Client: The target is a serine/threonine protein kinase from Cystobacterineae: MRIIKRSLLCLCGALLLTTSFGCPATGAGRVALRPDGTPGPEECPEEALKAMRYLRLSVGDSALATLDVNQTDTSPITLYDGPVESMLDEDLGPLESPTRLYGRVWTGGSQVVIRYYAAHPPGGDKVPICAVARLAKGQLKKLPGSKPGMAILEFSVAGVYTVNEFR

The starting nanobody, numbered sequentially along its chain, is: QVQLVETGGGLVQPGGSLRLSCTASGFTVSTASMTWYRQAPGKQRELVAVILAYSGNTNYTDSVRGRFTISRDNTKNMVYLQMNSLKPEDTAVYYCNVEKYDSWGQGTQVTVSS

Predicted structure:
């Protein structure tokens, strides 16, 4: 007589809308939202600061990037809250194009916020970074038709700027 | 030292055409994404057109799509904005920009008036 125990599969993705009965999750890395729906302050991790110094990627370095690797030929584009993969369209300091950038999108505020946490150069290792998306040093404007969790942007591109903290 | 100089602005009647030129020095235009912006009096500067370095893809603000064309000539190190079917709403100072170097030209005035 053998007792078969089945592991309970946790579907944390399906429970994001229901809140307090979530799976055991590593909640580390979540940033608190401001009242206006934008992400609050977040430190750049020490390993990202060290990696950027090693690479000679300086705070304030900038480059144009395609915001969503899956929407390269479309305009307008639609971004959703959560993970995003962008692509450098020119070199960002020592990071040559086409380097993939990994980040998160927040659509809850009056403008879209995108923070990048890692870069993956072609043929190289993924490295931690801290960078933000802006257009002409301004904010990313939402078009009419945007709604909670989803933003429509007129352009598929933005400037990416290296930072040493997220404000 | 990176420099951008815009030329080709002027006064034109509605429905007319102009070609703006941006002469770049201190870098090679084929290695950088190049952008045209415009600013009308009392308004914020807005993106008009972009040509991407890596892909060569172009993108336009909705109000100019189908009327304006961005292009570049790598042999002359220049970027162009061909503006057709001009409207009074296109009246602005037009700026060439390269994001990689945080560099802007002085701008060229375009006025569309009957």
């Amino acid at each position: 007589m053998r007792i078969i125990k089945r592991s309970l599969l946790c579907l944390c993705g399906a429970l994001l809308l229901t809140t307090s009965f979530g799976c055991p999750a590593t909640g580390a890395g979540r940033v608190a939202l401001r009242p206006d729906g934008t992400p609050g302050p977040e430190e750049c991790p020490e390993e990202a600061l060290k990696a950027m110094r090693y690479l000679r990627l300086s705070v304030g370095d900038s480059a144009l990037a395609t915001l969503d690797v899956n929407q390269t030929d479309t305009s307008p584009i639609t971004l959703y809250d959560g993970p995003v993969e962008s692509m450098l369209d020119e070199d960002l300091g020592p990071l040559e194009s086409p380097t993939r950038l990994y980040g998160r999108v927040w659509t809850g505020g009056s403008q879209v916020v995108i923070r990048y946490y890692a870069a993956h150069p072609p043929g190289g290792d993924k490295v931690p970074i801290c960078a933000v998306a802006r257009l002409a040093k301004g904010q990313l404007k939402k078009l009419p038709g945007s709604k909670p969790g989803m933003a429509i942007l007129e352009f598929s591109v933005a400037g990416v700027y290296t930072v040493n903290e997220f404000r | 030292q990176v420099q951008l100089v815009e030329t080709g602005g002027g006064l034109v009647q509605p429905g007319g055409s102009l070609r703006l030129s941006c002469t770049a020095s201190g870098f090679t235009v084929s290695t950088a994404s190049m952008t045209w912006y415009r600013q009308a009096p009392g308004k914020q500067r807005e993106l008009v057109a972009v040509i991407l370095a890596y892909s060569g893809n172009t993108n336009y603000t909705d109000s100019v799509r189908g009327r304006f064309t961005i292009s570049r000539d790598n042999t002359k190190n220049m970027v162009y904005l061909q503006m057709n079917s001009l409207k009074p709403e296109d009246t602005a100072v037009y700026y060439c920009n390269v994001e990689k170097y945080d560099s802007w030209g002085q701008g060229t005035q375009v006025t569309v008036s009957s």

Consultant: Every structure and binding outcome here comes from a prediction model, with nothing measured experimentally.

Client: What does E99I+D102G do to the nanobody's CDR3?

Consultant: Glu99 lies against the target's Ala63, Leu64, Gly159 and Tyr161, hydrogen bonding to Tyr161 and, through backbone, to Ser62. Asp102 forms a salt bridge with target Lys137.

Predicted affinity is higher, and this variant becomes the incumbent. Ile99 keeps those neighbors but loses the Tyr161 bond, while Gly102 makes no lasting contact. Framework residues Tyr37 and Arg45 now meet target Lys137, and Tyr37 bonds to the backbone of target Ala136, though backbone bonds to the target's Asp89 and Glu90 disappear. Isoleucine may suit its largely nonpolar surroundings, but this variant cannot divide the credit.

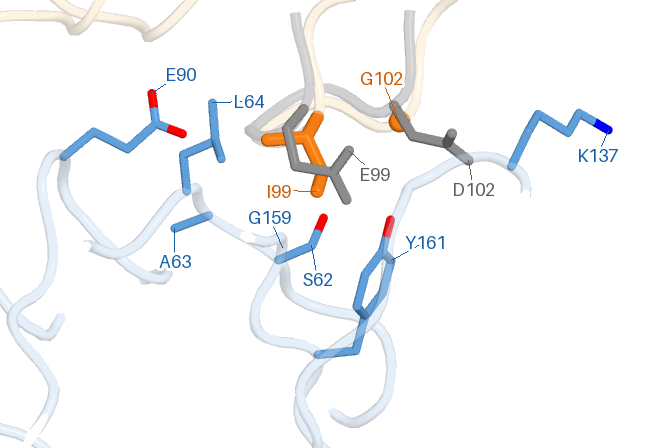
E99I+D102G near target Ser62, Leu64, Lys137 and Tyr161, with old side chains gray, new ones orange and target residues blue. The close-ups each come from a single predicted structure, whose polar contacts are dashed; some don't hold up in repeat predictions, and the text doesn't count them.

Client: What about N59Q in CDR2?

Consultant: Asn59 hydrogen bonds to the target's Ser75 and Ser156 and rests against Phe155.

The mutation is predicted to be helpful and joins the incumbent. Gln59 gives up Ser75, keeps Phe155 and the Ser156 bond, and adds Val157 and a bond to the Ser156 backbone. Its extra methylene probably lets the amide reach better partners.

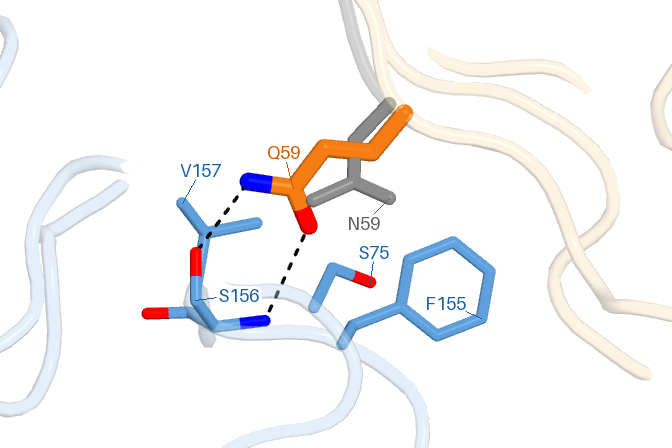
N59Q with target Ser75, Phe155, Ser156 and Val157.

Client: And S33L+Y54T?

Consultant: Ser33, in CDR1, touches target Leu64 and makes a backbone hydrogen bond with target Glu90. Tyr54, in CDR2, only grazes target Asp89.

The calculation strongly disfavors the pair. The model cannot place the nanobody reliably, leaving no contacts to interpret. Ser33 is the more engaged residue, so its replacement is the likelier cause.

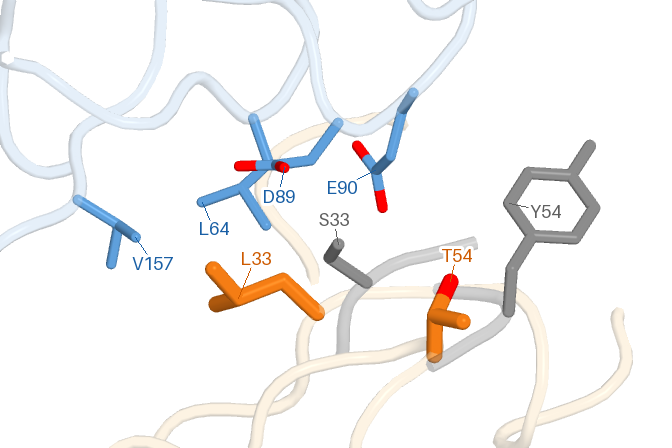
S33L+Y54T with target Leu64, Asp89, Glu90 and Val157.

Client: Suppose glutamate returns, with I99E?

Consultant: Ile99 sits among the target's Ala63, Leu64, Gly159 and Tyr161, with a backbone bond to Ser62.

Predicted affinity is lower, so isoleucine stays. Glu99 recovers the Tyr161 bond and binder Lys100 regains its backbone bond to target Glu90, while binder Tyr37 loses target Lys137. Those bonds probably fail to repay the cost of drawing a carboxylate out of water into a rather nonpolar site.

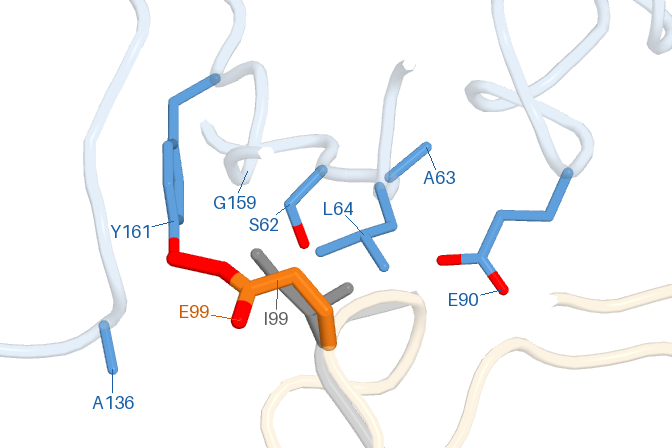
I99E with target Ser62, Ala63, Leu64, Gly159 and Tyr161.

Client: How does T31Y+V50P fare?

Consultant: Thr31, in CDR1, brushes target Glu90, and Val50, in CDR2, contacts target Phe155 and Val157.

The pair is predicted to be harmless but no improvement, and is not kept. Tyr31 remains peripheral, Pro50 keeps valine's partners, and binder Leu52 picks up target Val157. Proline seems to supply a similarly compact nonpolar surface.

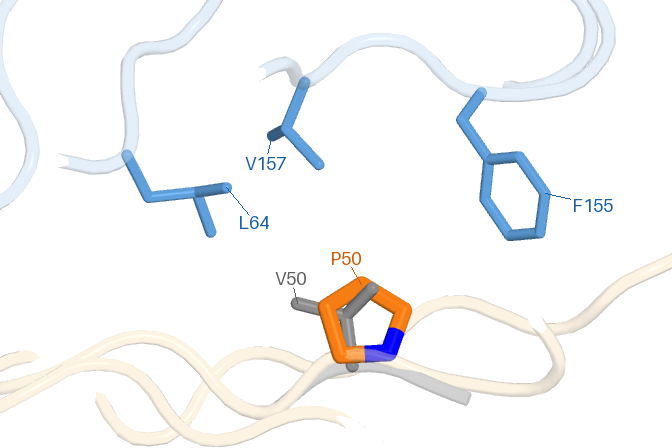
V50P with target Leu64, Phe155 and Val157.

Client: What happens with L52F+Q59N?

Consultant: Leu52, in CDR2, leans on the target's Leu64 and Asp89. Gln59 bonds to target Ser156 and lies along Phe155 and Val157.

This variant is predicted to be very harmful, and no dependable binding arrangement emerges. Asparagine has already fared worse at 59, but phenylalanine's bulk could also contribute.

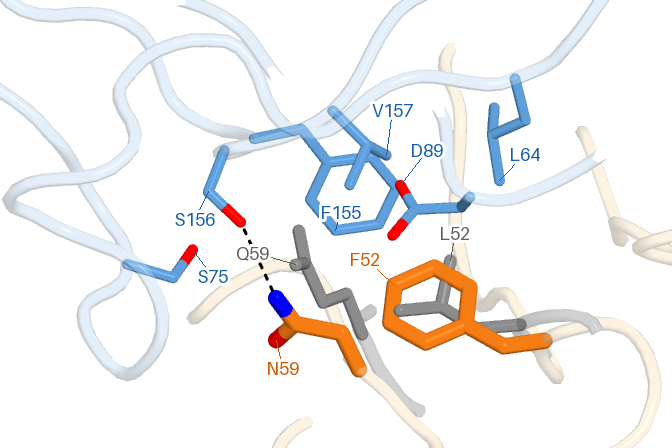
L52F+Q59N with target Leu64, Asp89, Phe155, Ser156 and Val157.

Client: And Y54A?

Consultant: Tyr54 has only that marginal contact with target Asp89.

Predicted affinity is essentially unchanged, and the incumbent stands. Ala54 is just as marginal, and binder Leu52 gains target Val157. The aromatic ring appears to contribute little.

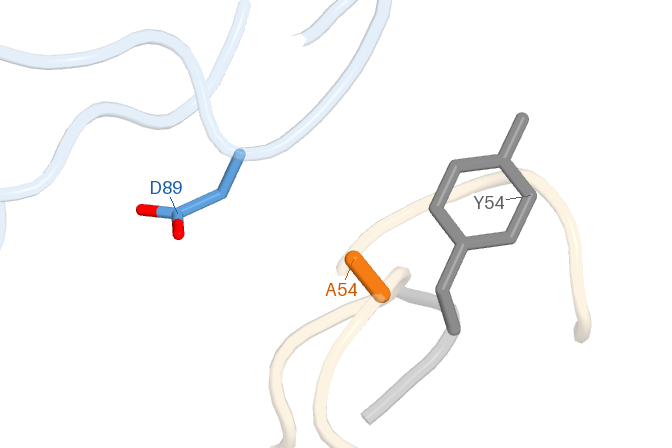
Y54A with target Asp89.

Client: What does L52F do alone?

Consultant: It replaces the leucine lying against the target's Leu64 and Asp89.

Predicted affinity falls sharply. Phe52 keeps Asp89 but trades Leu64 for Val157, while binder Gln59 loses Val157 and binder Tyr37 loses target Lys137. The larger, rigid ring probably shifts how the nanobody sits.

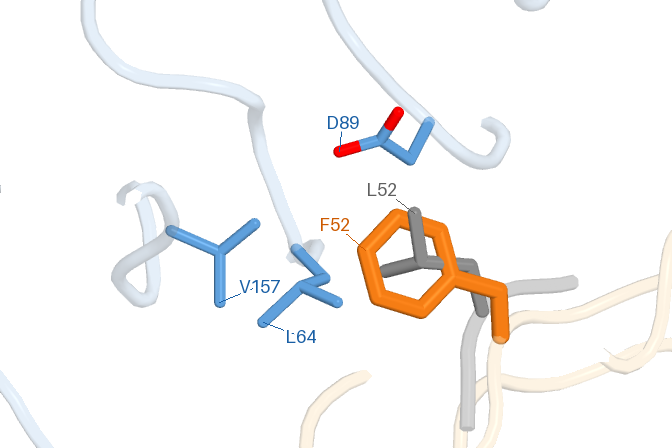
L52F with target Leu64, Asp89 and Val157.

Client: And S33L alone?

Consultant: That removes the small serine beside the target's Leu64 and Glu90.

It is strongly disfavored by the calculation, with the nanobody's placement left uncertain. Leucine may simply be too large here. This mutation would suffice to explain the result for S33L+Y54T.

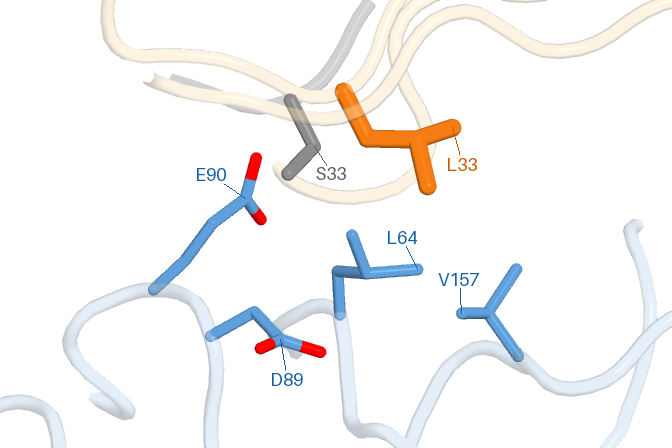
S33L with target Leu64, Asp89, Glu90 and Val157.

Client: What about S33N+A53K?

Consultant: Ser33 meets target Leu64 and Glu90, while Ala53, in CDR2, skims target Asp89 and Glu90.

Predicted affinity is much lower. Asn33 keeps Leu64 and bonds to Glu90, and Lys53 bonds to the Asp89 backbone. Despite these and other gains, binder Tyr37 and Arg45 lose target Lys137, and Tyr37 loses its bond to target Ala136. Added bulk may tilt the framework away, though either mutation could be responsible.

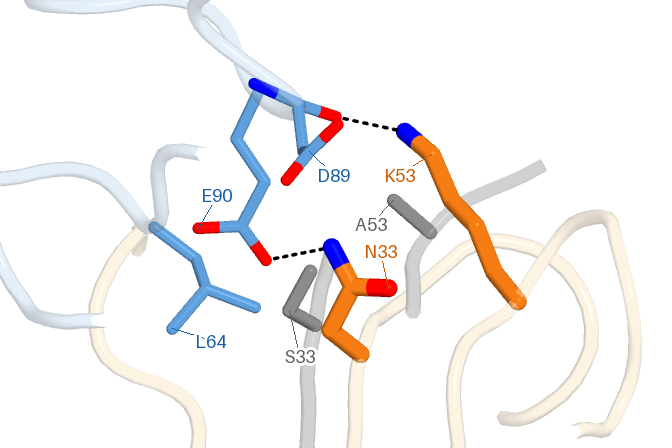
S33N+A53K with target Leu64, Asp89 and Glu90.

Client: How about A32R+Q59Y?

Consultant: Ala32, in CDR1, hardly reaches target Glu90. Gln59 bonds to both side chain and backbone of target Ser156, between Phe155 and Val157.

The calculation predicts considerable harm. Arg32 gains a salt bridge with Glu90 and a bond to the target's Asp91 backbone. Tyr59 keeps the nonpolar neighbors but loses the Ser156 bonds. Binder Val50 and Lys100 also lose contacts, and binder Arg45 sits close to the like-charged target Lys137. Losing the amide is a plausible cause, but is not isolated.

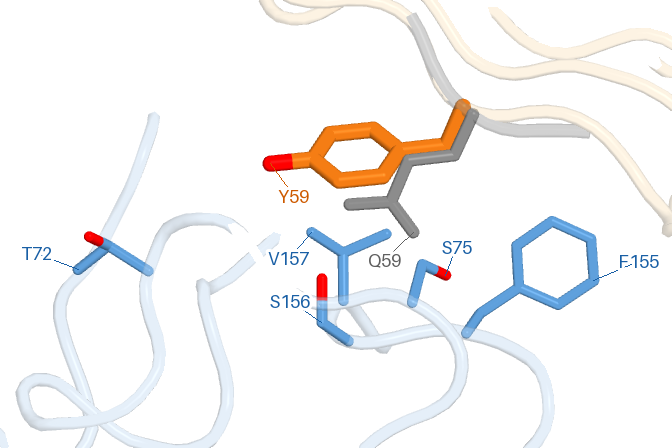
Q59Y with target Ser75, Phe155, Ser156 and Val157.

Client: What does I99V do?

Consultant: It shortens the residue touching the target's Ala63, Leu64, Gly159 and Tyr161.

The calculation is indifferent, so Ile99 remains. Val99 keeps the backbone bond to target Ser62 and contacts Ser62 and Ala63, losing the others. Taken with glutamate's result, this suggests that being nonpolar matters more than filling the site.

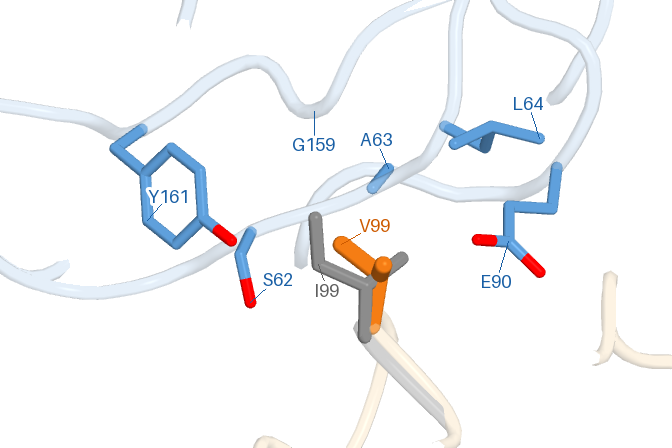
I99V with target Ser62, Ala63, Leu64, Gly159 and Tyr161.

Client: And N97P?

Consultant: Asn97, at the base of CDR3, is only faintly in contact with target Ala136.

Predicted affinity drops steeply. Pro97 has no stable target contact, binder Tyr37 and Arg45 lose target Lys137, and binder Gln59 loses target Val157. Proline lacks a backbone NH and may distort the strand leading into CDR3.

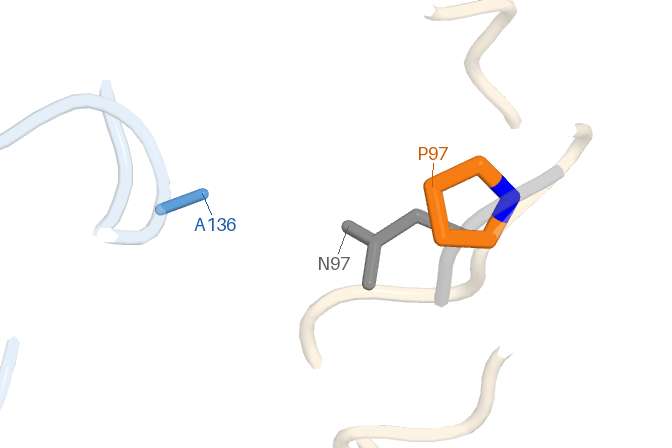
N97P with target Ala136.

Client: What about N97F+K100L?

Consultant: Asn97 is at the edge of target Ala136, and Lys100, in CDR3, lies against target Glu90.

The pair is predicted to be neutral and is not adopted. Phe97 settles against Ala136 and Leu100 keeps Glu90. Binder Ile99 adds contact with target Ser62, while binder Tyr37 loses target Lys137. Neither asparagine nor the lysine's charge seems essential, although opposing effects could cancel.

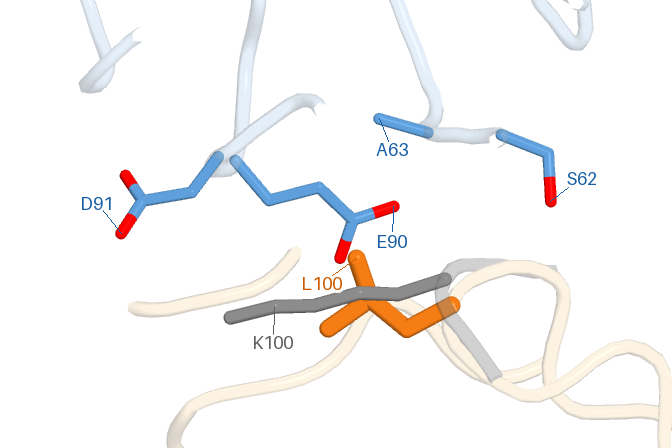
K100L with target Ser62, Ala63, Glu90 and Asp91.

Client: And Q59N+G102D?

Consultant: Gln59 holds the target's Phe155, Ser156 and Val157, whereas Gly102 has no persistent partner.

Predicted affinity is far lower. Asn59 regains target Ser75 but loses Val157 and the Ser156 backbone bond. Asp102 does not recover its salt bridge, and binder Arg45 faces possible repulsion from target Lys137. This agrees with the earlier preference for glutamine, while aspartate's own share remains unknown.

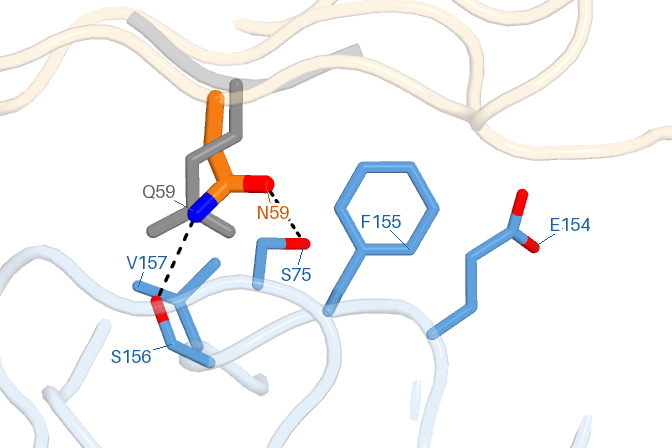
Q59N+G102D with target Ser75, Glu154, Phe155, Ser156 and Val157.

Client: Which design is best overall?

Consultant: The incumbent, carrying N59Q+E99I+D102G, has a confidently modelled interface and much higher predicted affinity than the start: QVQLVETGGGLVQPGGSLRLSCTASGFTVSTASMTWYRQAPGKQRELVAVILAYSGNTQYTDSVRGRFTISRDNTKNMVYLQMNSLKPEDTAVYYCNVIKYGSWGQGTQVTVSS

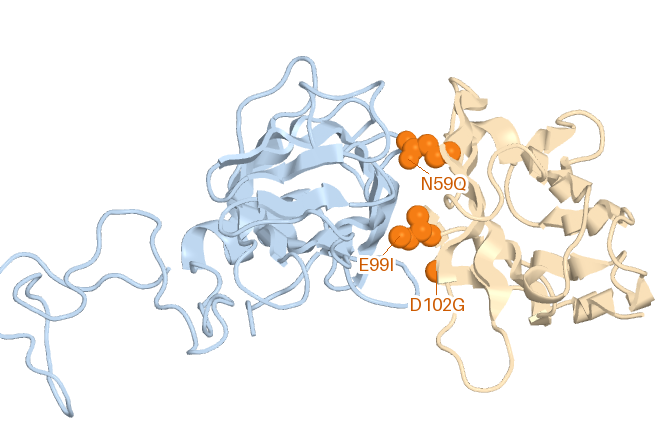
The final complex, with the target pale blue, the nanobody pale orange and side chains that differ from the start as orange spheres.

Client: So what does this target want from a binder?

Consultant: The predictions favor glutamine at binder position 59, bonding to target Ser156 beside Phe155 and Val157, and a branched nonpolar residue, isoleucine or valine, at 99 by target Ser62 and Ala63. They favor a small serine at 33 and leucine at 52, both against target Leu64. Glycine at 102 accompanies these, with its own contribution unresolved.

The framework carries much of the remaining modelled interface. Binder Tyr37, Arg45 and Trp104 meet the target's Ala136 and Lys137 stretch, Leu47 covers target Leu135 and Phe155, and Thr61 and Asp62 bond to target Glu154. Position 54 tolerates alanine, and 31, 50 and 100 accept changes in the pairs tried.

The predictions argue against leucine at 33, phenylalanine at 52, asparagine at 59, proline at 97 and glutamate at 99. They also give little support to adding a hydrogen bond or salt bridge at the expense of contacts elsewhere.